Mutations in a nanobody designed against RelE

RelE is the mRNA-degrading endonuclease of the RelBE toxin-antitoxin system. The site considered here was a face of beta strands bordered by a helix and several loops, where arginines lay among hydrophobic and small polar side chains.

Target sequence: MSEWDWELTDTARRDFDGLDEHARDRIASKLNEIVTDEWRDPPDHLEPLQGTPHQKLRVGPFRLGCRTDRTEHVLYVLRIRKRGGDAYRSDDD

Starting nanobody sequence: EVQLVESGGGLVQPGGSLTLSCAASGSISSFLIMAWYRQAPGKKRELVAEIYDNGGTTYMDSVKGRFTISRDNAKNSVYLQMNSLRAEDTAVYYCAAIDILSDDLIYTHWGQGTLVTVSS

In silico complex, binder last:
């Protein structure tokens, strides 16, 4: 029995906390689904990021940068971004 | 702007140990990932170990239990403790600072590298 967990880095936590409640629920639900899937382990749900061993996960309009540890059974969420750039970025003074 | 400078490489016998250091000339606290890569002659560069801003780490399978990555934010430094060295660990080792900016855009800032030679 493979029990996986997911963790947010400090950066991903800040990204997550900046989302509205609906987006947060949607992302958390998908992550929970992935780490409890009896048919596929978390790495099988993820797509490779170009030129690195890191992966990505698509959740609606959001993209999560990820890295898995197959030995410790942890899915690290490294970054959360909305597709199409930084929709919530403003011109900062 | 960040500059990364590796040190601690050298010649060591199989079974020996080395500690690599990576000193940053700027702040490393804003980077999501600090990492060590290595590249042997004629081979592609490969990820050895990563450390994240929450302290989490990952390692390539062949170095698990032998290598330990750590960081000291007060000294703007990242370390790689290498134990039980083998000939296949011979490579130029690079410190890297990595940020994931979008789903297709990763920014990597590289150091100059330090040579580790494991030879009997």
């Amino acid at each position: 029995m493979s029990e996986w967990d997911w963790e947010l880095t400090d950066t991903a936590r800040r990204d997550f906390d900046g989302l509205d409640e609906h987006a947060r629920d949607r992302i958390a639900s998908k992550l929970n689904e992935i780490v409890t899937d009896e048919w596929r382990d978390p790495p099988d749900h993820l797509e490779p990021l170009q030129g690195t061993p890191h992966q990505k996960l698509r959740v609606g309009p959001f993209r999560l940068g990820c890295r898995t540890d197959r030995t410790e059974h942890v899915l690290y969420v490294l970054r959360i971004r909305k597709r199409g750039g930084d929709a919530y970025r403003s011109d900062d003074d | 702007e960040v500059q990364l400078v590796e040190s601690g490489g050298g010649l060591v016998q199989p079974g020996g140990s080395l500690t690599l250091s990576c000193a940053a000339s700027g702040s490393i606290s804003s980077f999501l990932i600090m990492a060590w890569y290595r590249q042997a002659p004629g081979k592609k560069r490969e990820l050895v170990a990563e450390i994240y801003d929450n302290g989490g780490t990952t390692y390539m399978d062949s170095v698990k239990g032998r290598f330990t990555i750590s960081r000291d934010n007060a000294k703007n430094s990242v370390y790689l403790q290498m134990n039980s060295l083998r000939a296949e660990d011979t490579a130029v080792y690079y410190c890297a600072a990595i940020d994931i900016l979008s789903d297709d855009l990763i920014y990597t800032h590289w150091g100059q590298g330090t040579l580790v030679t494991v030879s009997s």

All structures and binding effects were computed, and none has been tested experimentally. Numbering is sequential along each chain and follows no antibody scheme.

In the starting model, the binder's second complementarity-determining region (CDR2) reached from target Thr9, Asp10 and Thr11 across to His54 and Arg67. CDR1 lay alongside it, and CDR3 met target residues including Arg79 and Arg81. Each candidate was made from, and compared with, the best design so far, called the parent sequence. Mutations were carried forward only where stated.

With Y52L, D53T and N54V, the binder's predicted hold on the target loosened greatly. In the parent's CDR2, Tyr52 had rested against target Thr9, Arg67, Tyr76 and Leu78, Asp53 had hydrogen-bonded to Asp10 and Thr11, and Asn54 had touched Thr9. The candidate could not be placed reliably, and the three effects could not be separated.

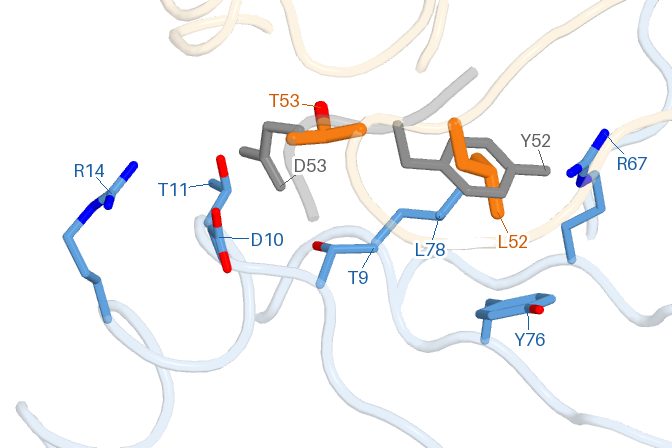
Y52L and D53T are shown near target Thr9, Asp10, Thr11 and Tyr76, with old side chains gray, new ones orange and target residues blue. Here and below, any dashes link polar atoms that lie close in one sampled model; the text goes by what most predictions agree on, which may be fewer bonds.

The D53L candidate's engagement with the target was predicted to fade sharply. Binder Asp53 had hydrogen-bonded to the backbone of target Asp10 and Thr11, both helical, and to the Thr11 side chain. Leucine's side chain cannot accept hydrogen bonds, which may explain why no dependable complex emerged despite the removal of a like charge beside Asp10.

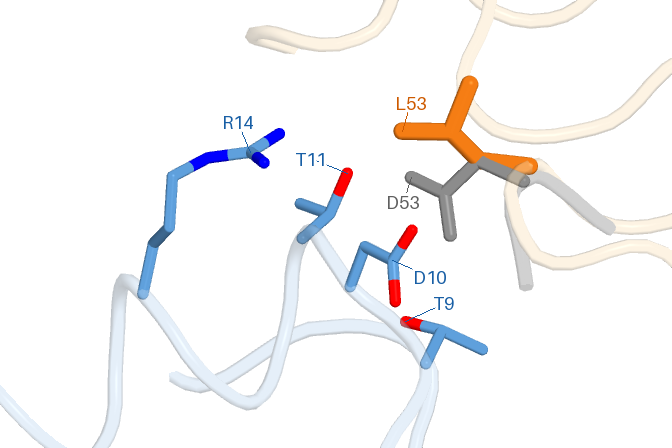
D53L is overlaid on the parent's pose beside target Asp10, Thr11 and Arg14.

In modelled binding, the candidate with I33V, D53E and L101I was severely impaired. Binder Ile33 in CDR1 had contacted target His54, and the Leu101 backbone in CDR3 had bonded to Arg81. Glutamate kept the charge at position 53 but may have reached too far for the same hydrogen bonds. With three mutations and an uncertain placement, that remained an inference.

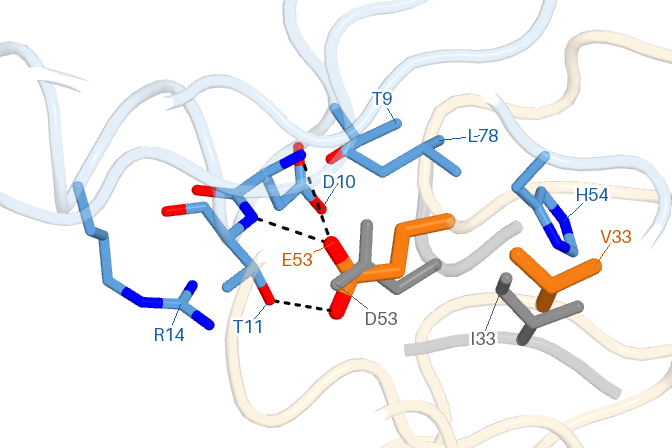
D53E and I33V are shown with target Asp10, Thr11, His54 and Leu78.

E50T, D53Y and N54I gave a far worse predicted binder, with no well-defined position on the target. Binder Glu50 in CDR2 had formed a salt bridge with target Arg67 and a hydrogen bond with His54. The candidate removed this carboxylate along with that of Asp53 and the amide of Asn54, so no single mutation could be blamed.

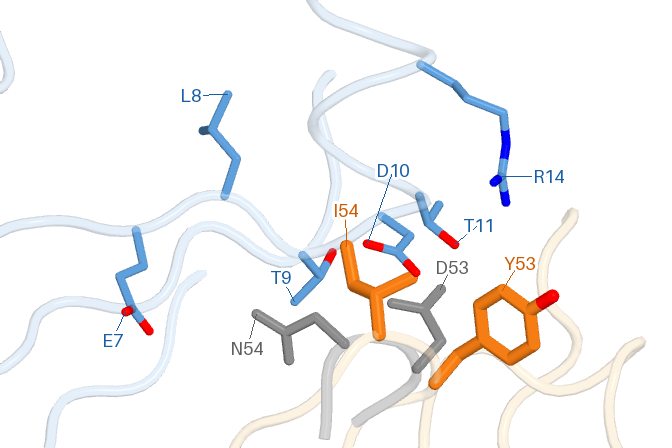
N54I and D53Y are overlaid on the parent's pose along target Glu7 to Thr11.

With I33L, E50T and T58E, the modelled hold became much looser. Binder Ile33 and Glu50 had both contacted target His54, while Thr58 in CDR2 had lain against Arg67 and Tyr76. A glutamate at position 58 apparently could not offset the other changes, although the model was too uncertain to show new contacts.

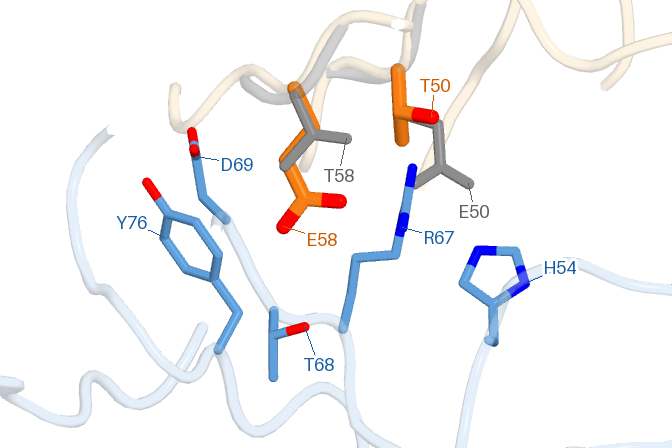
T58E and E50T are overlaid on the parent's pose near target His54, Arg67 and Tyr76.

The G56L candidate's computed engagement fell steeply, leaving no trustworthy complex. Binder Gly56 in CDR2 had only grazed target Tyr76, so lost contacts did not explain the result.

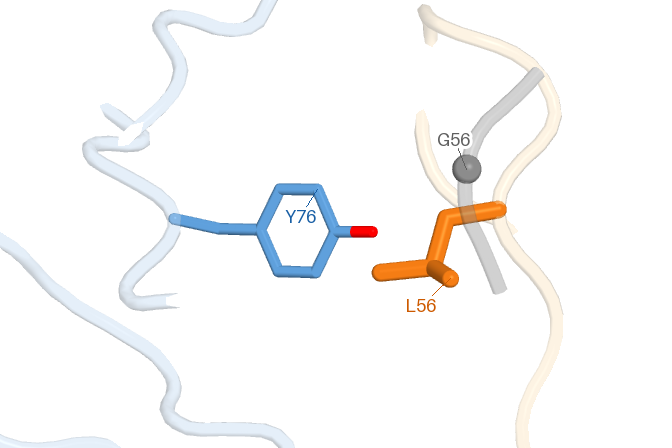
G56L is shown beside target Tyr76.

Binding was predicted to be badly impaired by E50D, N54S and D104N. The first mutation shortened the binder side chain that had reached target His54 and Arg67, the second trimmed one beside Thr9, and the third neutralized a CDR3 partner of Lys56. Any of them could have contributed, and the binding mode was unresolved.

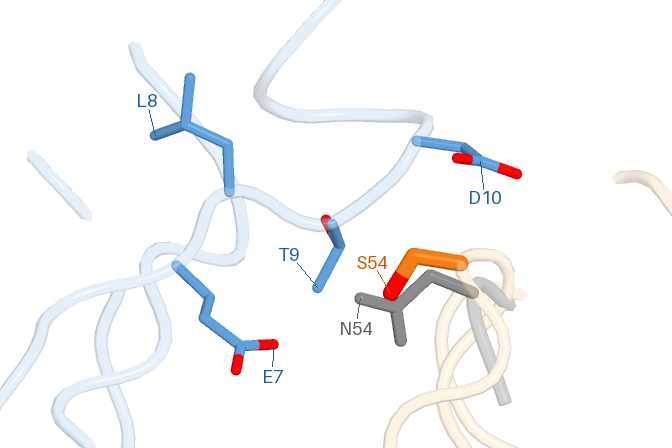
N54S is shown with target Glu7, Leu8, Thr9 and Asp10.

D53Y alone produced a much worse binder in the calculations, without a credible bound arrangement. A bulky, neutral ring probably could not reproduce the compact hydrogen bonding of aspartate to target Asp10 and Thr11.

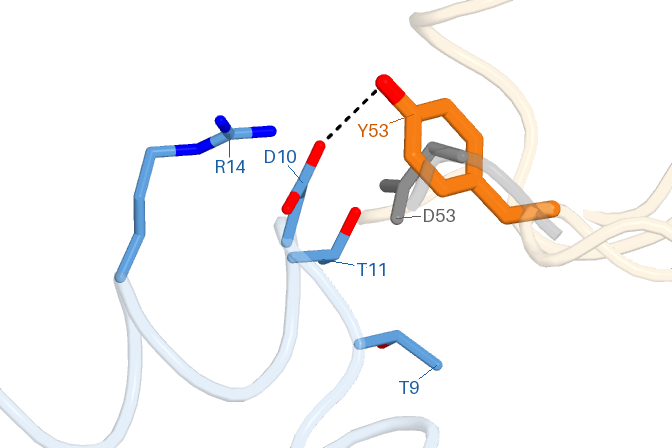
D53Y is shown near target Asp10, Thr11 and Arg14.

With E50N, the expected hold weakened greatly, and the binder's placement became uncertain. This candidate isolated position 50. Asparagine is shorter than glutamate and uncharged, so the result suggested that the salt bridge to target Arg67, the reach to His54, or both were important.

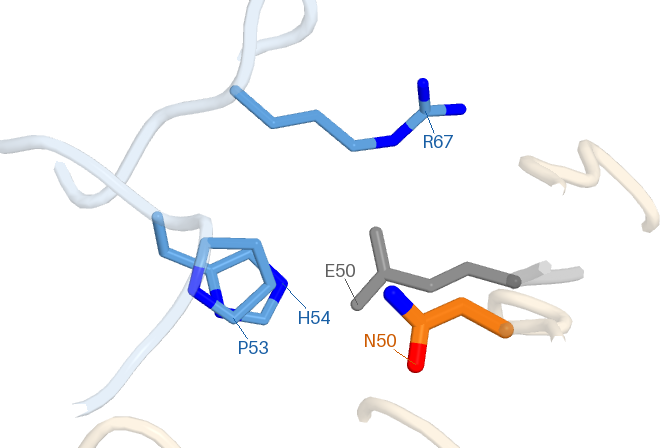
E50N is shown with target Pro53, His54 and Arg67.

The T58V candidate's predicted engagement intensified. Valine replaced threonine's hydroxyl with a methyl group and still lay against target Arg67 and Tyr76, where a nonpolar surface may better suit the aromatic ring and the arginine's carbon chain. Elsewhere, binder framework residue Lys64 traded a hydrogen bond to target Thr71 for a salt bridge with Glu72, and binder Leu32 lost contact with Thr11. T58V entered the parent sequence.

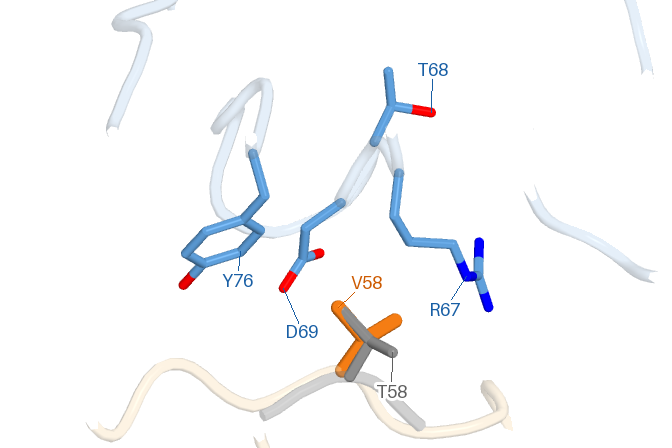
T58V is shown near target Arg67, Asp69 and Tyr76.

In computed binding, the L101D candidate was improved. This CDR3 residue made little direct contact before or after, but aspartate brought a negative charge near target Arg79 and Arg81, suggesting an electrostatic benefit. The backbone of binder Ser102 gained a hydrogen bond to Arg79. Binder Leu32 shifted from target Thr9 and Leu78 to Thr11, while binder Ile33 gained contact with Leu78 and Ile100 lost it. L101D was carried forward.

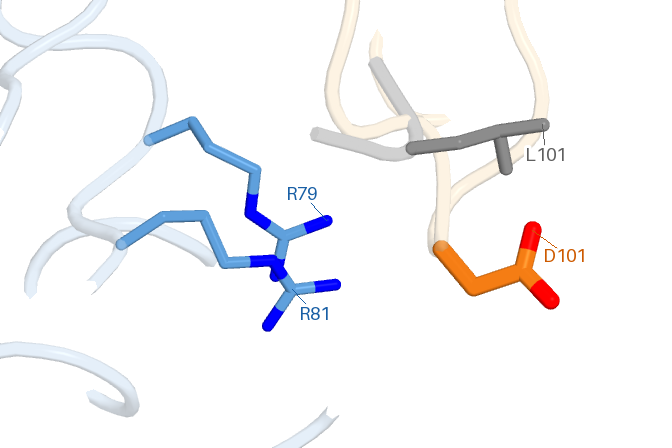
L101D is shown near target Arg79 and Arg81, with the old binder overlaid on the new pose.

L32D, Y52F and I100D made a better predicted binder. In CDR1, Asp32 kept leucine's contact with target Thr11 and added a hydrogen bond to it and a salt bridge with Arg79. Binder Phe52 retained tyrosine's contacts without the hydroxyl. In CDR3, position 100 lost its backbone hydrogen bond to Arg79 and sat loosely near target Arg14, Arg79 and Arg81, while binder Asp99 and Leu105 gained contacts with Arg79. Binder Ile33 lost its contact with His54. The added acids plausibly suited this basic patch, although no mutation was isolated. All three joined the parent sequence.

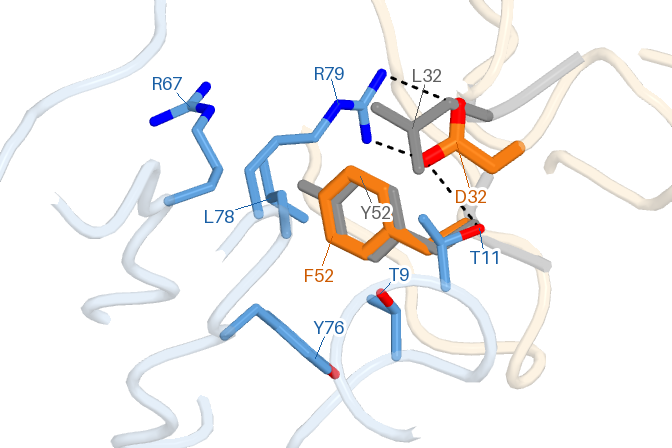
Y52F and L32D are shown with target Thr11, Arg67, Tyr76, Leu78 and Arg79.

With G56L in this new background, the modelled hold loosened. Leucine settled against target Tyr76, and the binder's Asp100 backbone bonded to Arg81, but binder Tyr107 lost contact with Pro53. These changes did not clearly explain the decline.

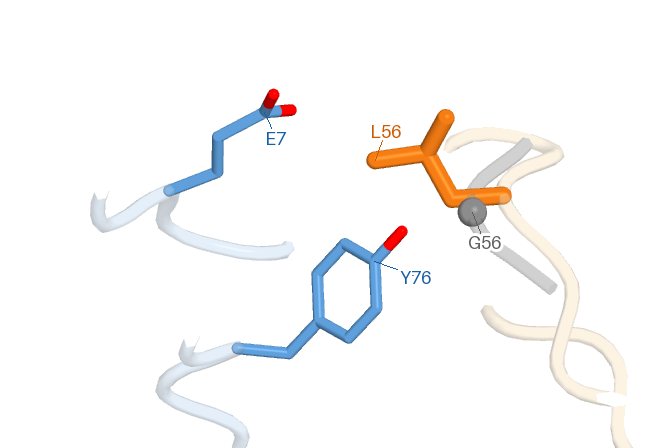
G56L is shown near target Glu7 and Tyr76.

The D53R candidate's engagement was expected to fade markedly. Arginine lost the hydrogen bonds to target Asp10 and Thr11 and placed a positive charge near Arg14. Neighbouring binder Asn54 also lost its bond to the backbone of target Leu8. A new salt bridge from binder Asp100 to Arg14 apparently did not compensate.

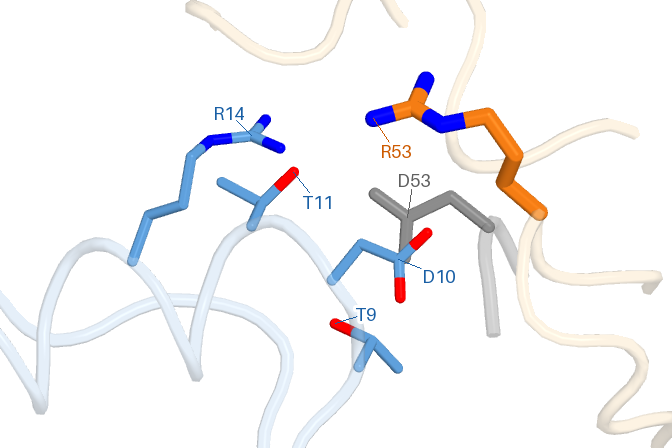
D53R is shown beside target Asp10, Thr11 and Arg14.

Predicted binding was heavily impaired by F52G, D53F and N54Q, and no reliable complex was obtained. The binder lost both the ring that had covered target Thr9, Arg67, Tyr76 and Leu78 and the carboxylate at the helix. Asn54, which had hydrogen-bonded to target Glu7 and Leu8, was lengthened. Their separate costs were unknown.

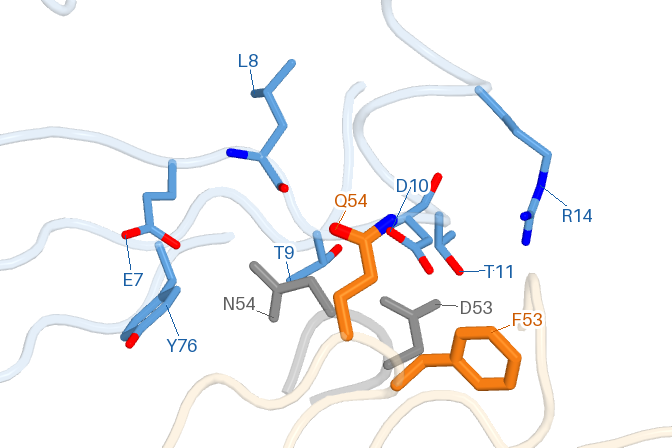
D53F and N54Q are overlaid on the parent's pose near target Glu7 to Thr11, Arg14 and Tyr76.

I106T brought essentially no change in computed binding and was not retained. This CDR3 side chain only skimmed the target loop around Thr52 in either form, which probably explained the tolerance. Binder Asp100 gained a backbone hydrogen bond to target Arg81, while binder Leu105 lost one to Thr52 and Glu50 sat less closely against His54.

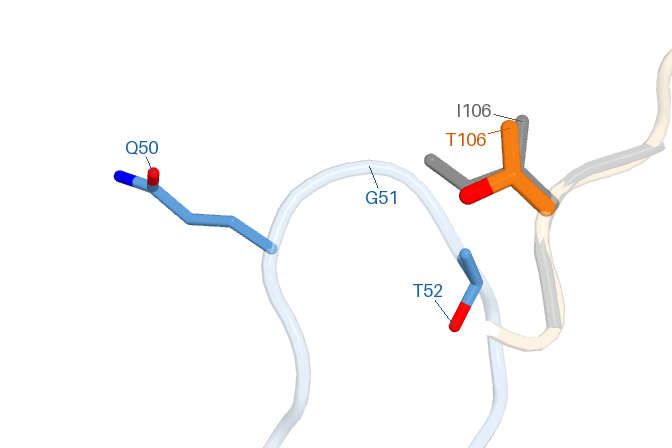
I106T is shown beside target Gln50, Gly51 and Thr52.

With D32P, I33L and Y107F, the predicted hold slackened greatly. Binder Pro32 still touched target Thr11 but lacked the hydrogen bond to it and the salt bridge to Arg79. Binder Leu33 added contact with His54, and Phe107 in CDR3 stayed against Pro53 and His54. The loss of Asp32 was a plausible but unisolated cause, and CDR3 contacts around Arg79 also rearranged.

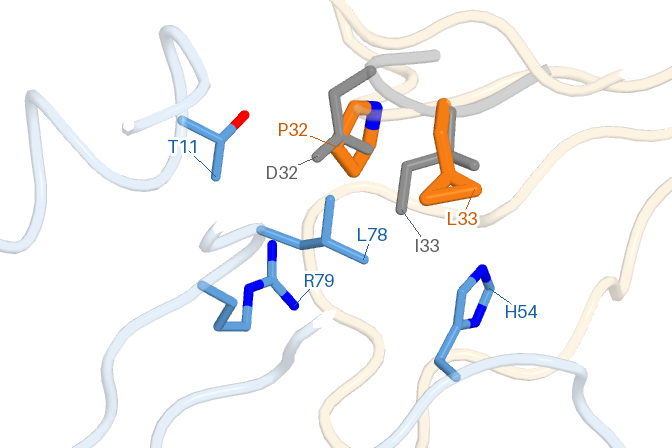
D32P and I33L are shown with target Thr11, His54, Leu78 and Arg79.

The G56R candidate's modelled engagement remained about steady, and the parent sequence was kept. Arginine lay against target Glu7 and Tyr76 and formed a salt bridge with Glu7. Position 56 could therefore accommodate a large residue. Perhaps the salt bridge repaid a cost of replacing glycine that leucine could not.

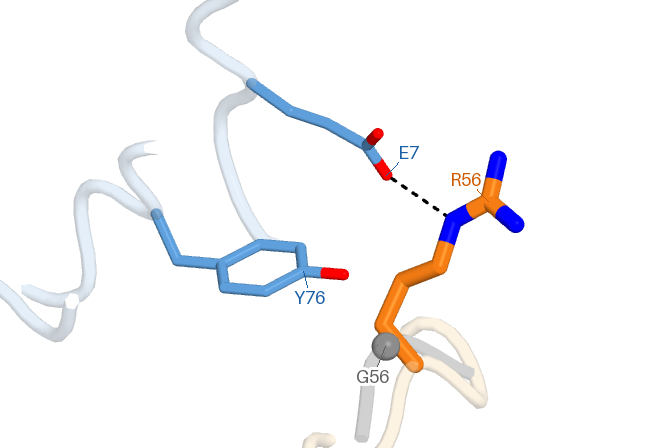
G56R is shown with target Glu7 and Tyr76.

In predicted binding, the E50W candidate was severely impaired and could not be positioned with confidence. Tryptophan removed the charge that had paired with target Arg67 and added bulk beside His54. Since the smaller asparagine had also fared poorly, loss of the carboxylate was the simpler explanation.

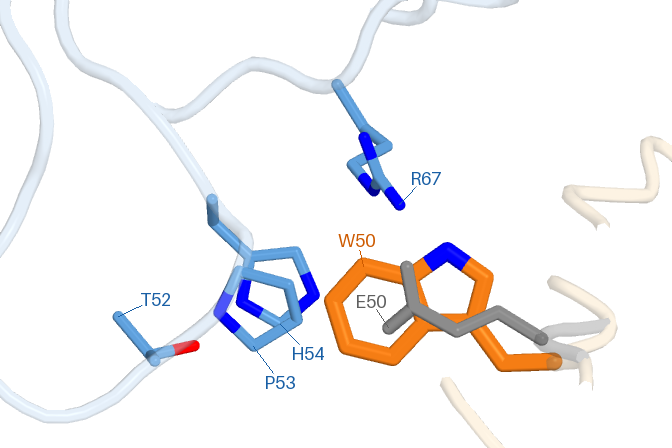
E50W is overlaid on the parent's pose near target Pro53, His54 and Arg67.

The best design overall carried L32D, Y52F, T58V, I100D and L101D. It had a confidently modelled interface and was predicted to bind far better than the starting nanobody.

Final sequence: EVQLVESGGGLVQPGGSLTLSCAASGSISSFDIMAWYRQAPGKKRELVAEIFDNGGTVYMDSVKGRFTISRDNAKNSVYLQMNSLRAEDTAVYYCAAIDDDSDDLIYTHWGQGTLVTVSS

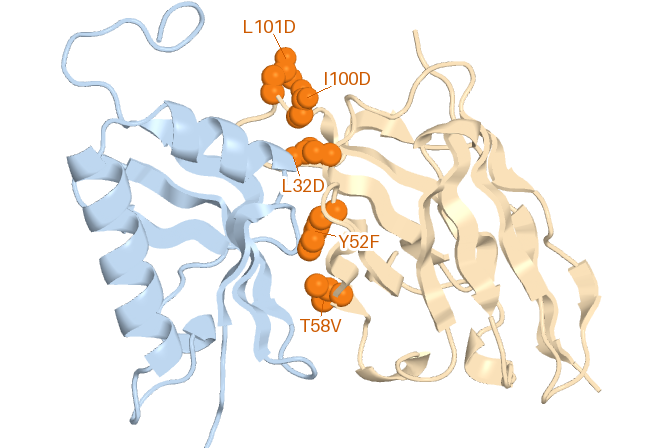
The final complex is shown with the target pale blue, the binder pale orange and side chains that differ from the start as orange spheres.

The predictions favored a binder anchored by two CDR2 carboxylates: Glu50, reaching target His54 and Arg67, and Asp53, hydrogen-bonding to Asp10 and Thr11. Every candidate that altered either fared far worse, although the charge-preserving swaps were tried only alongside other mutations. On the strand face around target Arg67 and Tyr76, the favored design had an aromatic ring at binder position 52 and a small hydrophobic side chain at 58, with Asn54 bonding to target Glu7 and Leu8 nearby.

The predictions also favored acidic residues facing target Arg79 and Arg81, as seen individually for binder position 101 and within a combination for 32 and 100. Binder Leu105 and Tyr107 covered the target loop around His54, whereas position 106 tolerated threonine. The models argued against leucine at 56 and against neutral, bulky or positive replacements at 53, and, less directly, against giving up the aspartate at 32 or the ring at 52.